# Substitutions in a minibinder against AP-4 complex subunit sigma-1

The target is mouse AP-4 complex subunit sigma-1.

Target sequence: MIKFFLMVNKQGQTRLSKYYEHVDINKRALLETEVSKSCLSRSSEQCSFIEYKDFKLIYRQYAALFVVVGVNDTENEMAIYEFIHNFVEVLDGYFSRVSELDIMFNLDKVHIILDEMVLNGCIVETNRARILAPLLILDKLSES

Starting binder sequence: NAFVDAAEQRLIDLVRKNLGPEQAEEIVADIREYFPYKREHGPPQVRNWAAGRLVELIEAVLEARQ

Here is the predicted structure of the unmutated complex.
């Protein structure tokens, strides 16, 4: 089960966050700071899987952004590692090489994509065309 | 799969009501393509969530256009 999904930049600023379990607002800020420090302090040679308290972190760097996923200890790390790549591939398809600015100015659309892929911490859709279909319908409505 | 069917029909009705016929039918075709897979695959909670979410998103866009 996915517990949370984060996108953070190299300065440790959170650009997107989604929690699939309840976490108090005060604890969210602490968690995001600790998670960011852990991921940002690691070299490119280190394993992208980190044990963190009572959950695991899986992350991947894409240019200036880190995509970071917290999971319970029973989740398949390689499946999450592949999910992160698929998510970024979907973003790249929609934004034509996604940038940090695309995330910042289109956070609602990024959430629509994420919410089509993940429901209650479970990956429920992996097909790029099906993931994008709701957003493309909405775009057509906005243009008409 | 009554919830998903109602959601699909709700969306089609909304689009046809708010857009010109040619524009509406183009979007209706996209809606009709999205729902068959969601109706037939995955557990009911996933299907109902996806259908309900799309209804909410489309309603918000149409309301903003007024």

All structures here are computed, and the effects on binding are predictions that no experiment has tested.

1. The binder's Arg65 hydrogen-bonds to the backbone of target Ser144. What does Arg65→Tyr do? Predicted affinity falls sharply, and the starting sequence remains the working design. The variant cannot be placed reliably on the target, so its contacts are unknown. A flexible, positive side chain may suit the end of the target chain better than a neutral ring.

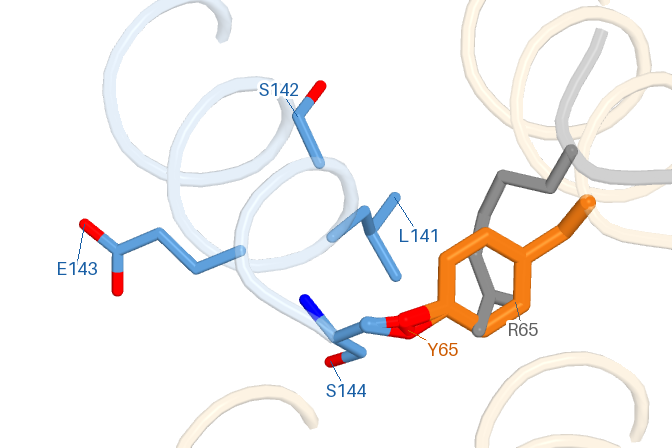
Arg65→Tyr, with the old side chain in gray, the new one in orange and target Leu141 through Ser144 in blue. Throughout, dashed lines are the polar contacts of just the one model drawn; some don't hold up in repeat predictions, and the text doesn't count them.

2. Binder Gln45, in the third helix, only grazes target Leu119. How does Gln45→Glu fare? Predicted affinity is essentially unchanged, and the substitution is not kept. Glu45 makes no lasting target contact, which probably explains why its charge is tolerated.

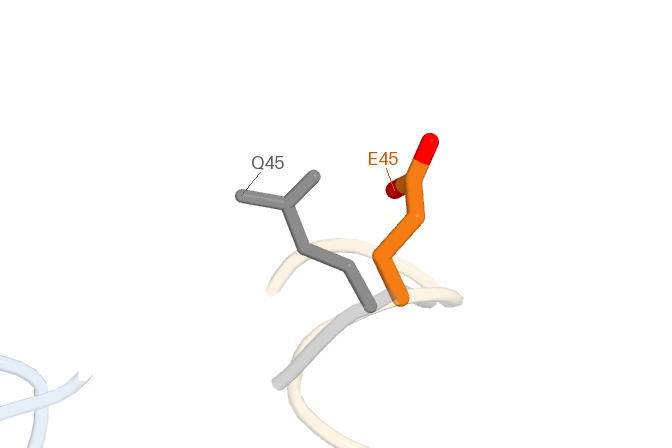
Gln45→Glu, with no target residue near enough to be drawn.

3. In the same helix, Trp49 rests against target Leu119, and Arg53 forms a salt bridge with target Asp115. What follows from Trp49→Phe/Arg53→Thr? The predicted effect is strongly negative, so the working design stands. No dependable bound structure emerges. Losing a charge pair while shrinking a hydrophobic ring could be responsible, but neither substitution can be blamed individually.

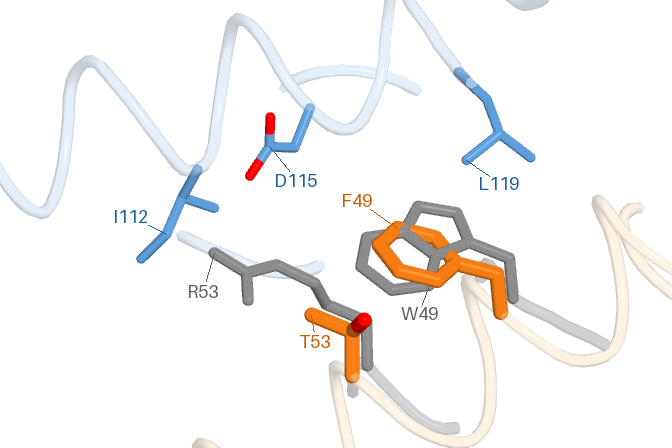
Trp49→Phe/Arg53→Thr beside target Ile112, Asp115 and Leu119.

4. Binder Gln45 and Trp49 both meet target Leu119, the former only faintly. What happens with Gln45→Glu/Trp49→Phe? Predicted affinity falls, and the pair is dropped. Both new residues meet Leu119 much as before, while binder Arg53 switches from target Asp115 to Glu116. Since Glu45 alone is neutral, the smaller ring is the likelier cause, at least in this combination.

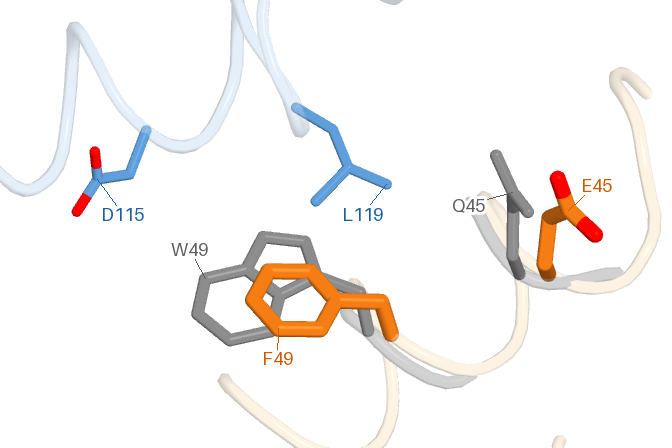
Gln45→Glu/Trp49→Phe near target Asp115 and Leu119.

5. Binder Trp49 lies against target Leu119, and its neighbor Ala50 just brushes target Glu116. What is the effect of Trp49→Phe/Ala50→His? Predicted affinity rises greatly, and both substitutions enter the working design. Phe49 retains the Leu119 contact, while His50 presses against Glu116 and hydrogen-bonds to its backbone. Given the earlier results with Phe49, filling the space beside Glu116 is the more plausible source of the gain, though His50 is not tested alone.

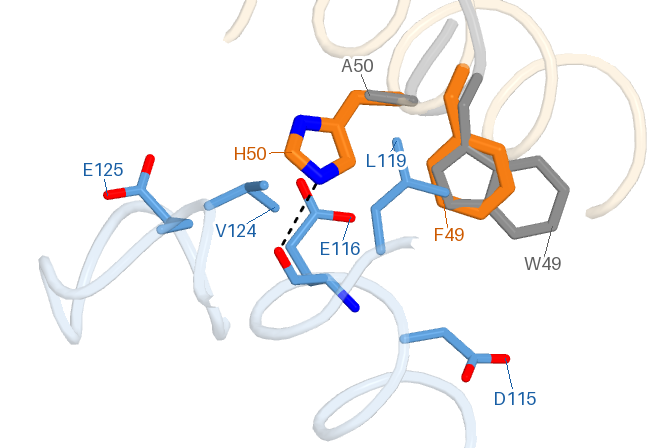
Trp49→Phe/Ala50→His among target Asp115, Glu116, Leu119, Val124 and Glu125.

6. In the working design, Arg65 now hydrogen-bonds to the backbone of target Leu141. How does Arg65→Lys compare? The predicted effect is slightly positive, and Lys65 is carried forward. It bonds to the backbones of target Ser142 and Ser144. Unlike tyrosine, lysine preserves charge and flexibility, and its shorter reach may fit this chain end a little better than arginine's.

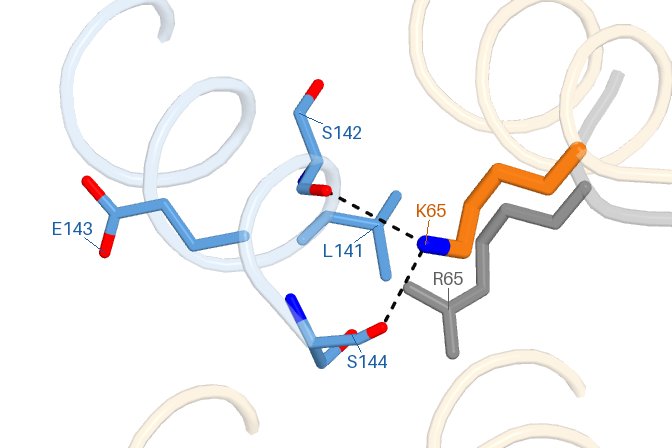
Arg65→Lys beside target Leu141, Ser142, Glu143 and Ser144.

7. Binder His50 both touches target Glu116 and bonds to its backbone. What does His50→Phe do? Predicted affinity holds about level, and histidine stays. Phe50 gives up the hydrogen bond but contacts target Leu119 and Val124 as well as Glu116. Broader packing may compensate for the missing bond.

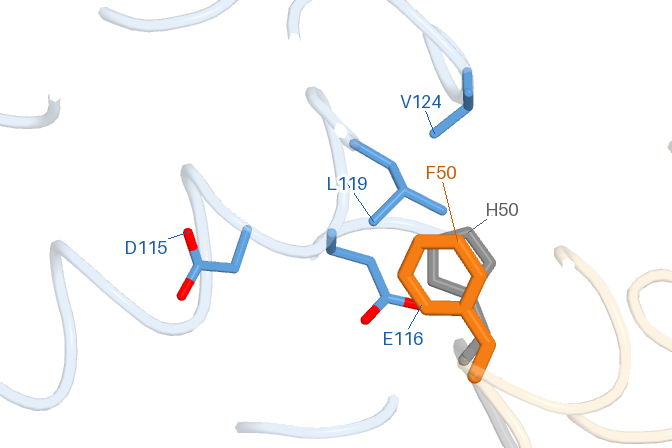
His50→Phe with target Asp115, Glu116, Leu119 and Val124.

8. Binder Leu19, in a loop, contacts target Leu141 and Ser144, while Tyr37, in the second helix, leans on target Arg130 and hydrogen-bonds to it. How does Leu19→Trp/Tyr37→Trp fare? The predicted effect is negative, and neither is retained. Trp19 touches Leu141 and bonds to its backbone. Trp37 lies against target Ala129 and Arg130 without the hydrogen bond, and binder Lys65 loses its bond to target Ser142. The bulky rings may disturb these polar contacts, but their separate effects are unknown.

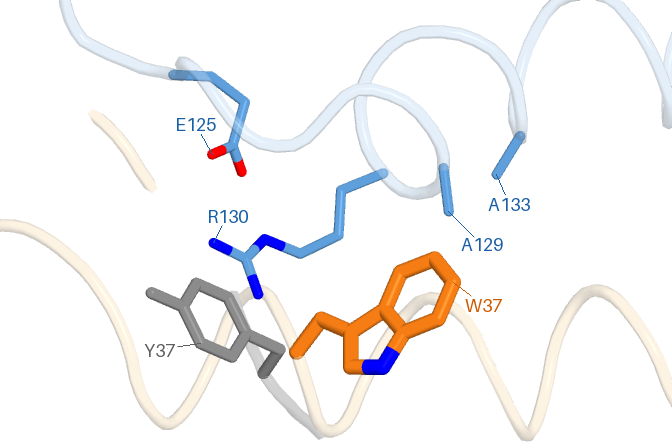
Tyr37→Trp near target Glu125, Ala129, Arg130 and Ala133.

9. Binder Gln23, in the second helix, touches target Ser144, whereas the binder's loop residue Gly42 has no stable partner. What comes of Gln23→Lys/Gly42→Lys? Predicted affinity rises, and both lysines join the working design. Lys23 still touches Ser144. Lys42 bonds to the backbone of target Val124 and forms a salt bridge with target Glu125, replacing one from binder Lys38. The new loop contacts may explain the gain, although either added charge could help near acidic target residues.

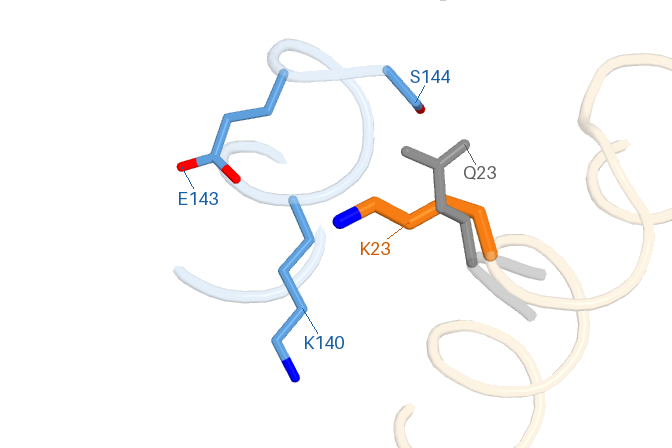
Gln23→Lys beside target Lys140, Glu143 and Ser144.

10. Binder Glu33 has no persistent target contact, and binder Leu62 sits against target Leu141. What results from Glu33→Asp/Leu62→Ile? The predicted effect is about neutral, leaving the working design as it is. Asp33 remains unengaged and Ile62 still meets Leu141, as might be expected when each side chain keeps its chemical character.

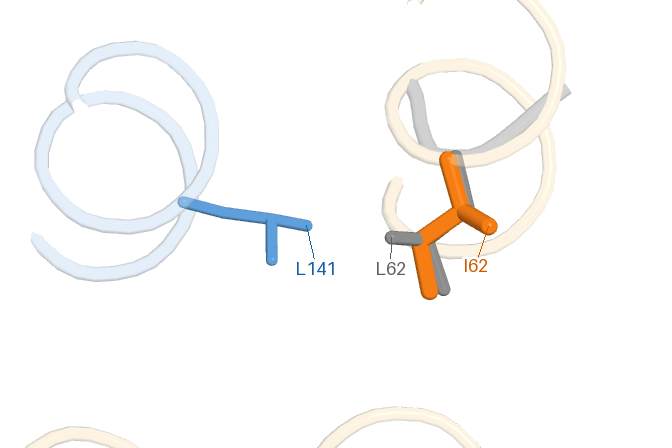
Leu62→Ile next to target Leu141.

11. With binder His50 still packed against target Glu116 and bonded to its backbone, what does His50→Leu do? Predicted affinity falls slightly, so histidine remains. Leu50 touches Glu116, but its side chain cannot hydrogen-bond. It also lacks phenylalanine's wider contacts, which may be why it compensates less well.

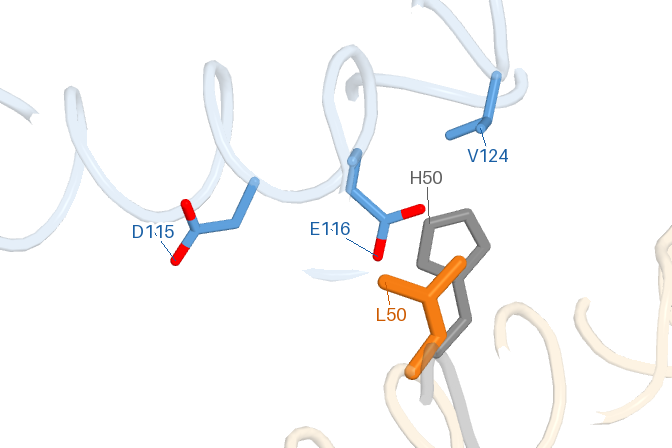
His50→Leu with target Asp115, Glu116 and Val124.

12. Val61, in the binder's third helix, contacts target Leu141. How does Val61→Leu compare? There is little change in predicted affinity, and valine is kept. Leu61 reaches target Leu138 and Ser142 as well as Leu141, but binder Leu62 loses touch with Leu141. The longer side chain may simply redistribute the packing.

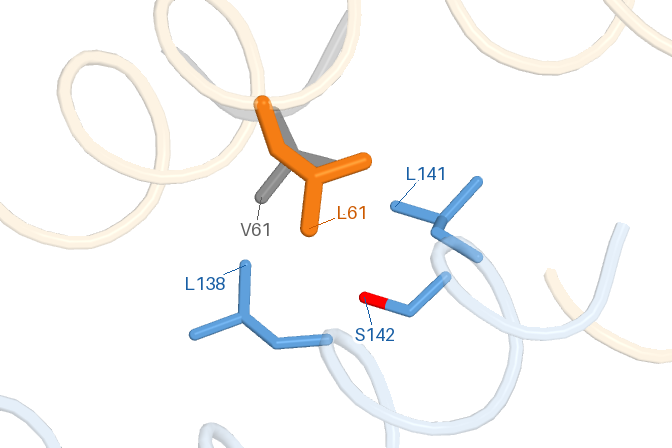
Val61→Leu among target Leu138, Leu141 and Ser142.

13. Binder Tyr37 rests on target Arg130, and binder Leu57 on target Ile112 and Leu138. What follows from Tyr37→Gln/Leu57→Ile? Predicted affinity falls, and the pair is set aside. Both new residues keep the same partners, so their own contacts do not explain the decline. Elsewhere, binder Leu19 and Val61 lose contact with target Leu141, perhaps reflecting a shift in packing.

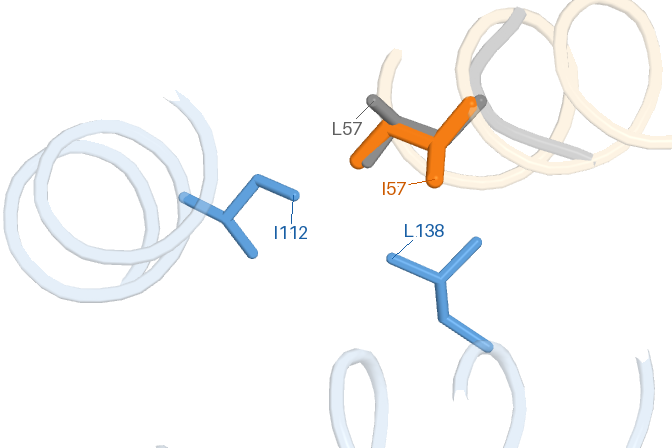
Leu57→Ile beside target Ile112 and Leu138.

14. Binder Tyr34 hydrogen-bonds to target Glu116 and lies against it, Ala133 and Pro134, while binder Tyr37 touches target Arg130. What happens with Tyr34→Trp/Tyr37→Gln? Predicted affinity hardly moves, and both tyrosines stay. Trp34 leaves Glu116, keeps Ala133 and Pro134, and gains packing and a backbone hydrogen bond with Arg130, from which Gln37 disengages. Tolerance of Gln37 here casts suspicion on Ile57 in the previous trial, unless Trp34 is masking a loss.

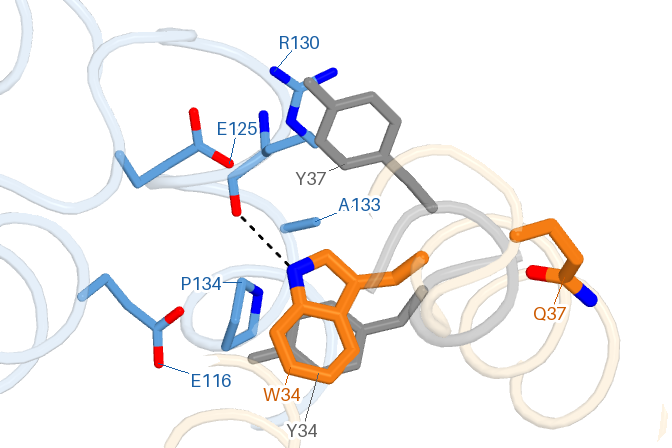
Tyr34→Trp/Tyr37→Gln with target Glu116, Glu125, Arg130, Ala133 and Pro134.

15. Binder Lys42 bonds to the backbone of target Val124 and pairs with target Glu125, while binder His50 packs and hydrogen-bonds at target Glu116. How does Lys42→His/His50→Leu fare? The predicted effect is negative, and the working design is unchanged. His42 keeps the backbone bond without the salt bridge, and Leu50 keeps only the packing. Since Leu50 alone costs little, losing the charge at position 42 probably adds to the penalty.

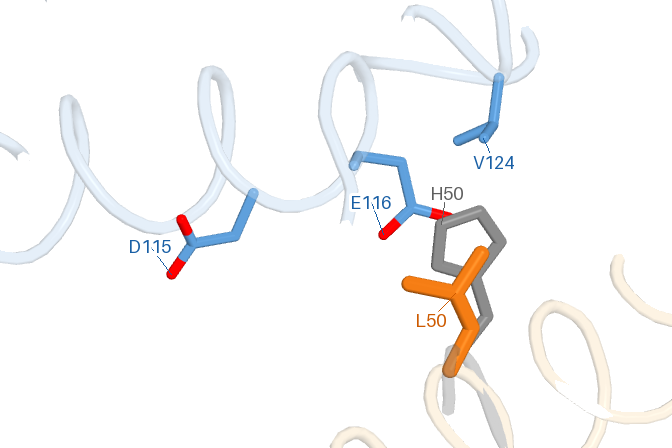
His50→Leu near target Asp115, Glu116 and Val124.

The best design overall carries Gln23→Lys/Gly42→Lys/Trp49→Phe/Ala50→His/Arg65→Lys. Its predicted affinity is far above that of the start, and its interface is modeled with confidence.

Final binder sequence: NAFVDAAEQRLIDLVRKNLGPEKAEEIVADIREYFPYKREHKPPQVRNFHAGRLVELIEAVLEAKQ

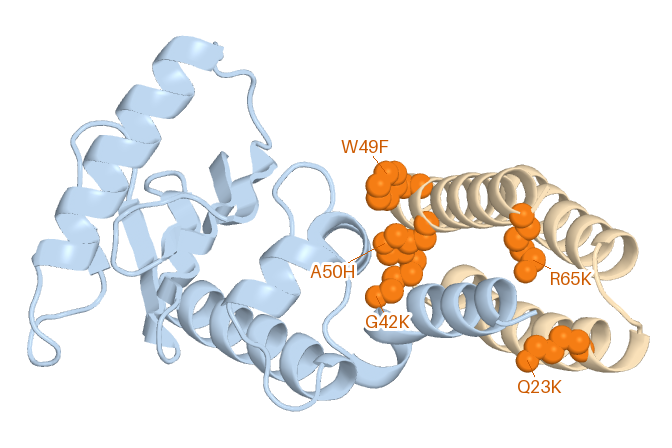
The whole final complex, with the target in pale blue, the binder in pale orange and the side chains that differ from the start as orange spheres.

The predictions favor a binder that covers the target's hydrophobic residues with two helices. Binder Ile27, Ile31, Leu54, Leu57, Ile58, Val61 and Leu62 cover target Ile112, Pro134, Ile137, Leu138 and Leu141, while binder Val46 and an aromatic residue at 49 meet target Leu119. Another aromatic, at binder position 34, lies over target Ala133 and Pro134. Beside target Glu116, binder position 50 does best with a ring, either histidine or phenylalanine.

Around this core, the models favor complementary charges: binder Lys38, Lys42 and Arg53 pair with target Glu116, Glu125 and Asp115, respectively, and binder Glu26 and Asp30 with target Lys140. Lysines at binder positions 23 and 65 sit by the end of the target chain. The predictions argue against tyrosine at 65 and, mildly, leucine at 50. They also disfavor the binder pairs Phe49/Thr53, Glu45/Phe49, Trp19/Trp37, Gln37/Ile57 and His42/Leu50.